Editing a helical minibinder against RimM

The target is the bacterial ribosome maturation factor RimM: MGNADPDSYVLLGRVSGLYGVGGWVKVFSHTQPRENILNYSSWYLREGDRWVRHSLLKGRRHGKAVVAFLEGCDDRDEARALIGADIAITREQLPRPEPGEYYWSDLIGLEVKTVGGKPLGRVDHLMETGANDVLVVAGERERLIPFVDEVVTGVDLEGGCLTVDWDPEF

The starting design is an 86-residue minibinder: MSEEERIEAIRRAVEEFGNEFMEYIRKAAKKGLDLRKIQKRIFKEFQKEMEKKLEDKEERMKFLQYMARAEYETMKLIEELEEKQR

The binder's second helix lies against the target loop from E128 to N132. Its third helix reaches that loop too, along with the target's strand residues M127, L144 and P146 and loop residues including V151, W166 and F170. All structures and binding effects here come from computation, with no experiment behind them. Each trial edits the best design so far, called the template.

True or false: Q39N with A68F makes this a weaker binder? True, predicted binding falls sharply. In the template, Q39 on helix 2 rests against the target's G130, and A68 on helix 3 against its L144 and P146. The variant has no reliable pose. A phenyl ring may not fit where a methyl group sat, though the shortened amide could also be responsible.

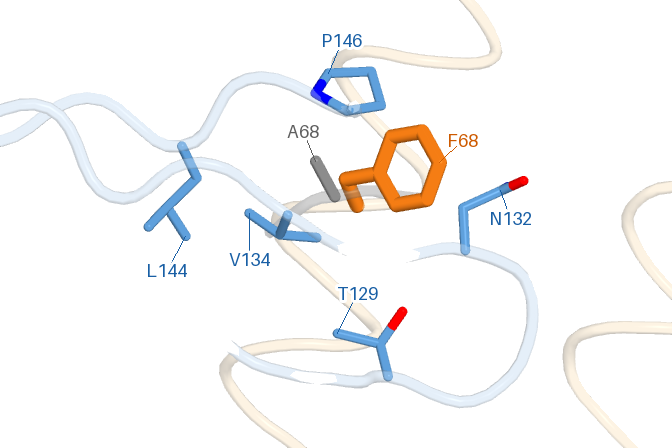
A68F beside target T129, N132, V134, L144 and P146, with the old side chain gray, the new one orange and target residues blue. Throughout, dashed lines are the polar contacts of just the one model drawn; the text counts only contacts that most of the models share.

Does R60L with R69Q improve binding, or is it a liability? It's a predicted liability. On helix 3, L60 still touches the target's E150 but cannot keep arginine's salt bridge, while Q69 only grazes the target's L144, which R69 lay against. Either loss could matter.

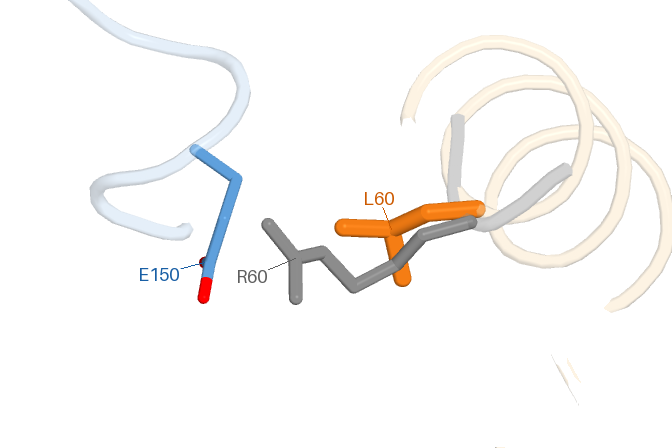
R60L beside target E150.

Does Q65H strengthen or weaken the complex? It strengthens the modelled complex and becomes the template. This helix 3 position meets the target's W166 and F170 both before and after, and histidine's flat ring plausibly suits those aromatics better. Nearby, binder K62 trades a salt bridge with target D167 for contact with F170, and binder L64 gains contact with W166.

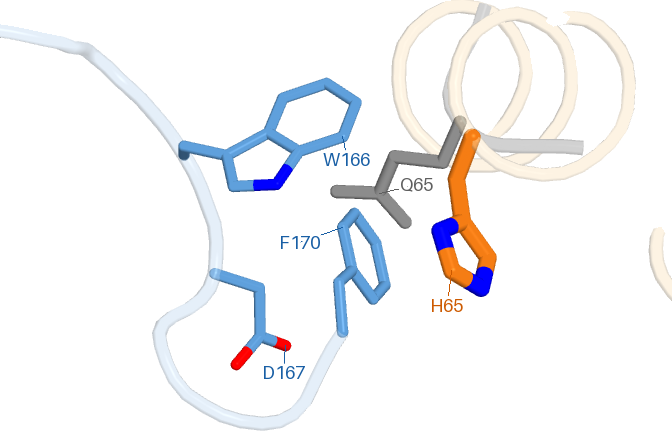
Q65H with target W166, D167 and F170.

What do K40E and L64I do to binding strength? It drops steeply in the prediction, and the template stays. K40 on helix 2 had a salt bridge with the target's E128, which glutamate would tend to repel. L64 on helix 3 lay against the target's E150 and W166, where isoleucine's branching may fit poorly. With no dependable pose, both explanations remain guesses.

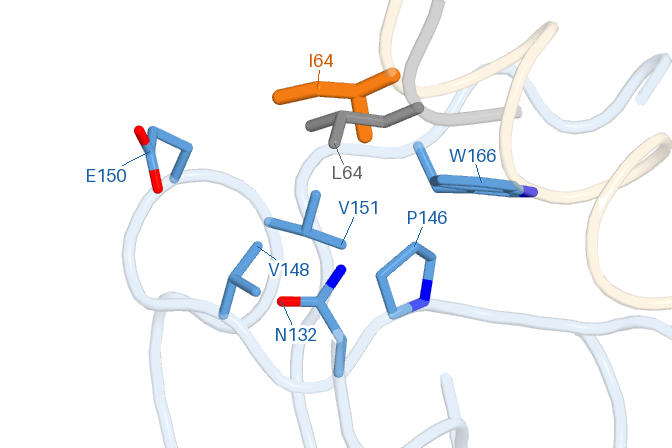
L64I among target N132, P146, V148, E150, V151 and W166.

Is binding gained or reduced with K62R and E79M? Gained, by the computation, and both helix 3 edits carry forward. R62 touches the target's F170 as lysine did, and M79, like glutamate, hardly reaches the target's M127. Binder Y72 picks up target V136. Arginine's flat guanidinium group may suit the aromatic ring, but the contacts do not single out either edit.

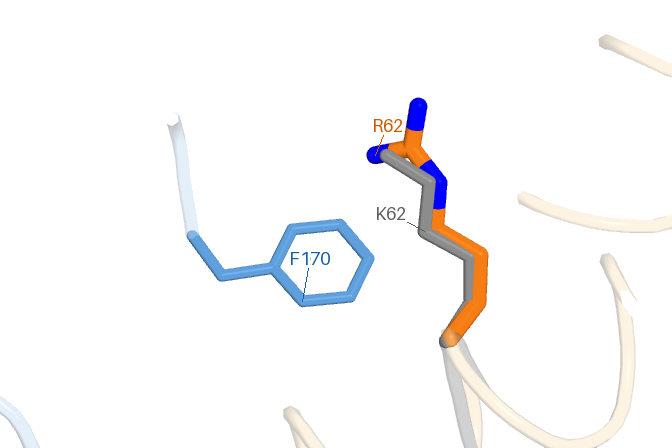
K62R beside target F170, with the old binder overlaid on the new pose.

True or false: Q39R with H65Q weakens the binder? True, the predicted loss is large. R39 touches the target's T129 in place of G130, and binder K40, K44 and E71 each lose a contact with that loop. Q65 still meets the target's W166 and F170, but it undoes an earlier gain, so arginine cannot take all the blame.

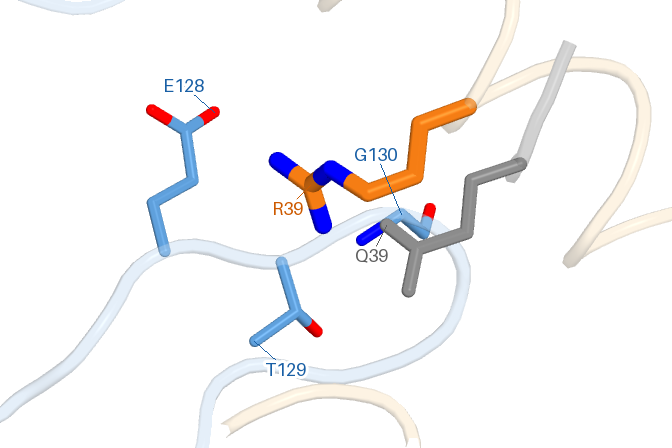
Q39R with target E128, T129 and G130.

Is K44E with Y72V an improvement or a liability? It improves predicted binding, and both edits join the template. E44 on helix 2 keeps lysine's contact with the target's A131. On helix 3, V72 keeps the target's M127 and L144 and touches V134 in place of V136. A compact hydrophobic side chain may sit better on these strands, although the charge reversal could contribute. The gain comes despite binder K40 losing its salt bridge to target E128.

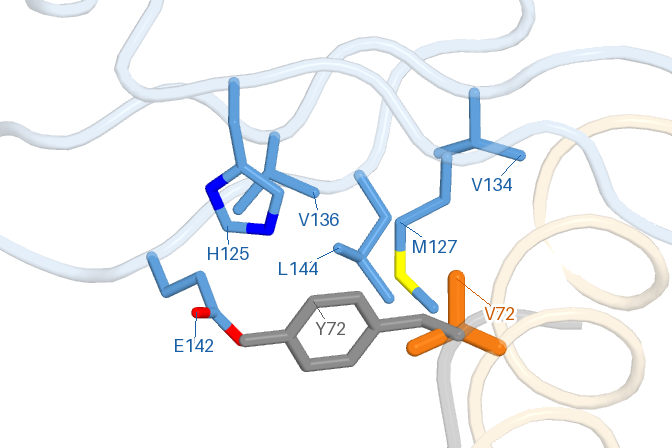
Y72V with target H125, M127, V134, V136, E142 and L144.

Do E44D and E71Y strengthen or weaken the complex? They greatly weaken it in the model. E71 on helix 3 hydrogen-bonded to the backbone of the target's A131 and N132. Tyrosine gives up those bonds for one to the E128 backbone and lies against M127 and T129. D44 moves from target A131 to G130, the pose shifts, and binder Q39 and F43 lose G130. A bulky ring probably cannot replace a carboxylate that holds the loop's backbone.

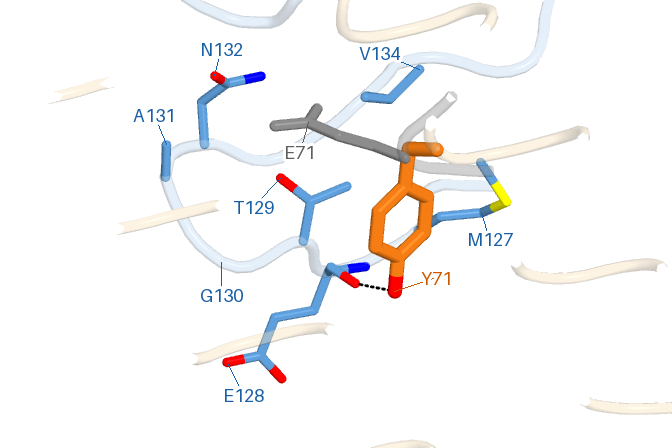
E71Y with target M127, the E128 to N132 loop and V134.

How do E82F and R86L affect binding strength? Predicted strength decreases. Both sit at the binder's C-terminal end, and neither touches the target consistently, before or after. Binder Q39 loses a hydrogen bond to the backbone of target G130 while E71 gains one, so the contacts offer no clear explanation.

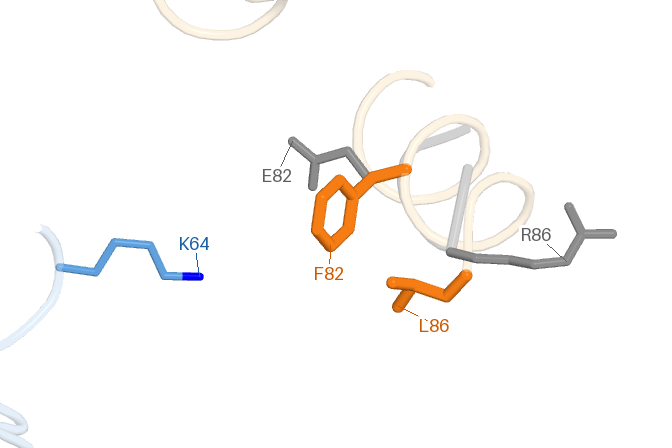
E82F and R86L, shown with target K64.

Is binding gained or reduced with K40L and M79F? It is heavily reduced in the prediction. L40, like lysine, just brushes the target's G130, while F79 reaches the target's F28, outside the main site. Binder Q39 loses its hydrogen bond to G130, and E71 its contact there. The new aromatic contact apparently does not make up for a looser hold on the loop.

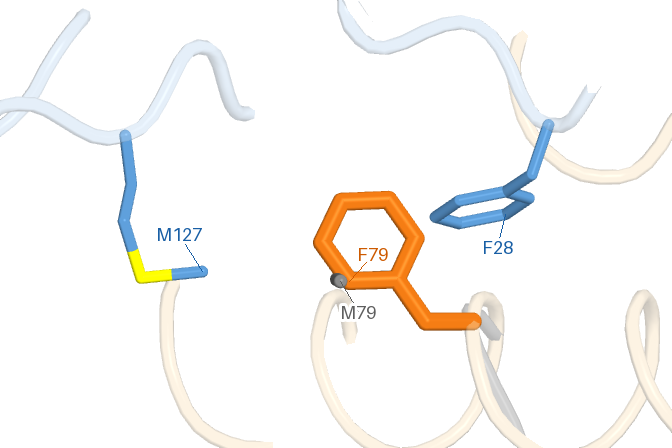
M79F with target F28 and M127, the old binder overlaid on the new pose.

True or false: M61R with V72Y makes a weaker binder? True, computed binding weakens. M61 on helix 3 rested on the target's V151, whereas the charged R61 leaves it and only skims D167 and F170. Y72 returns from target V134 to V136. Losing either hydrophobic contact could account for the decline.

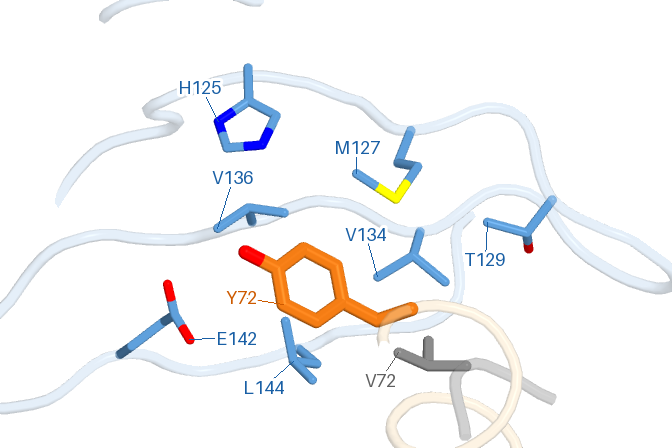
V72Y with target H125, M127, T129, V134, V136, E142 and L144.

Does E44W with V72E help binding, or is it a liability? It's a severe predicted liability. E72 forms a salt bridge with the target's R141 and a hydrogen bond to the L144 backbone, but abandons M127 and V134. W44 spreads over the target's G130 and A131, the pose shifts, and binder Q39 and F43 lose G130. The new polar bonds seem a poor trade for the hydrophobic fit.

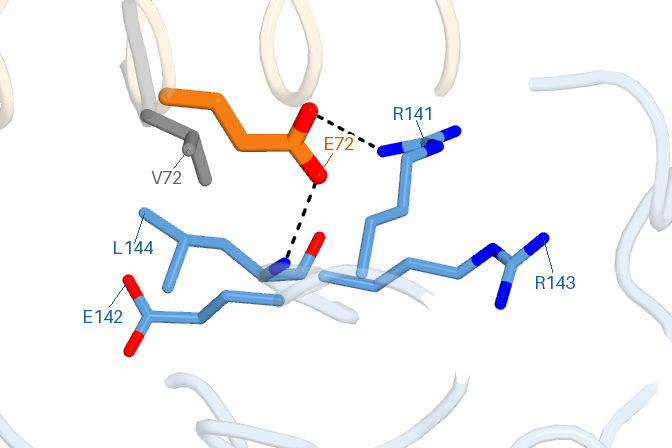
V72E with target R141, E142, R143 and L144, the old binder overlaid on the new pose.

Do H65Y and V72Y strengthen or weaken the complex? They are predicted to weaken it. Y65 keeps histidine's target partners, W166 and F170, while Y72 again exchanges V134 for V136. Tyrosine at 72 has now accompanied a decline with different companion edits, which points toward valine without isolating its effect.

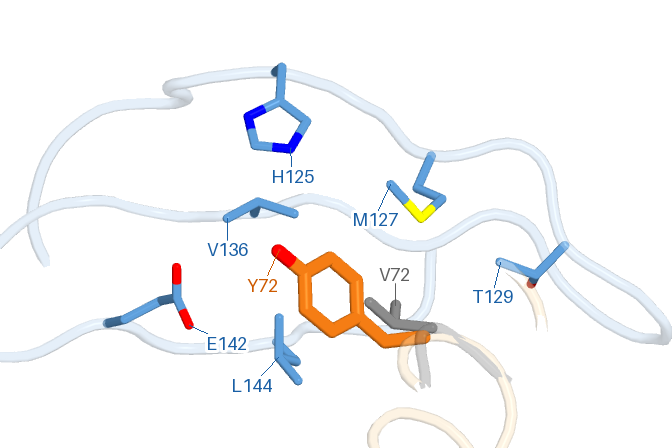
V72Y with target H125, M127, T129, V136, E142 and L144, the old binder overlaid on the new pose.

What is the impact of R36Y and V72M? Modelled binding strength decreases markedly. Position 36 on helix 2 has no lasting target contact with either side chain. M72 keeps the target's M127 and L144 but misses V134, and binder Q39 loses its hydrogen bond to G130. This suggests that shape matters at 72 as well as hydrophobicity, though R36Y may act indirectly.

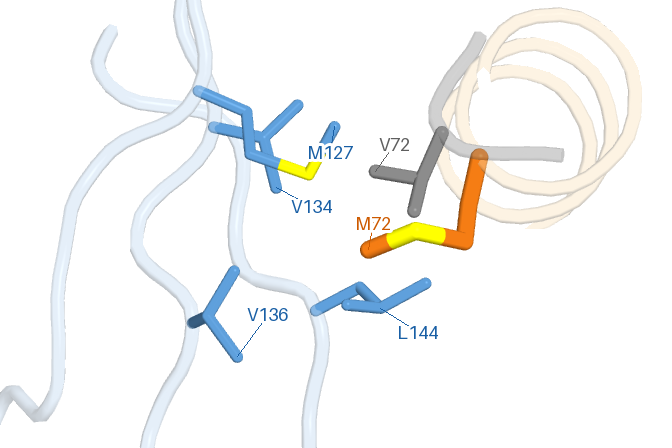
V72M with target M127, V134, V136 and L144.

Is binding gained or reduced with I42L and Q85M? Neither, it's about unchanged in the prediction, and the template stays. Position 42 on helix 2 and position 85 at the end of helix 3 make no regular contact with the target before or after, which fits a neutral result.

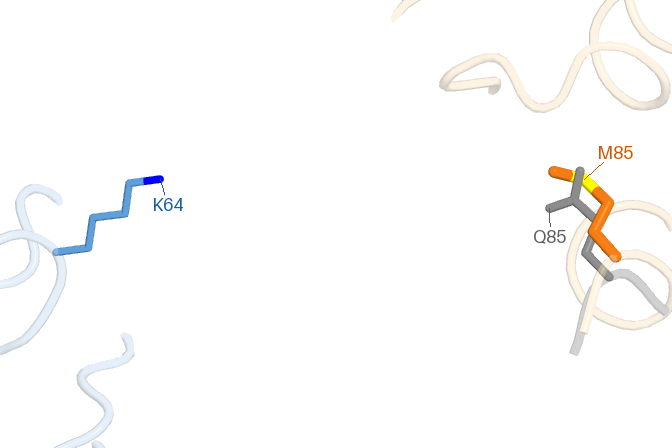
Q85M, shown with target K64.

The best design carries K44E, K62R, Q65H, Y72V and E79M. It has a confidently modelled interface and is predicted to bind far better than the start: MSEEERIEAIRRAVEEFGNEFMEYIRKAAKKGLDLRKIQKRIFEEFQKEMEKKLEDKEERMRFLHYMARAEVETMKLIMELEEKQR

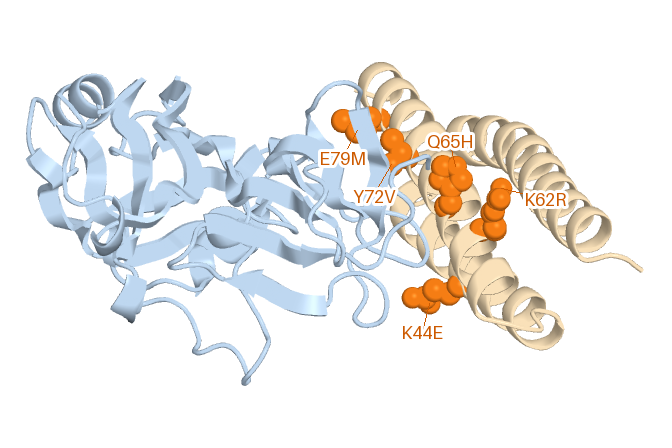
The final complex, with the target pale blue, the binder pale orange and side chains that differ from the start as orange spheres.

Against RimM, the predictions favor a polar hold on the target's T129 to N132 loop, through hydrogen bonds from binder Q39, Q47 and E71, with F43 and E44 resting alongside. On the target's strands they favor modest hydrophobic side chains: binder A68 against L144, V72 against M127, V134 and L144, and M75 against M127. At the target's W166 and F170 they favor H65, the only edit tested alone, flanked by binder R62 and L64. Binder M61 covers target V151, and K57 pairs with target D165.

The predictions disfavor bulky rings at binder positions 68 and 71, larger or charged residues at 72, and changes that loosen the hold on target G130. Since those edits came in pairs, each warning is an inference.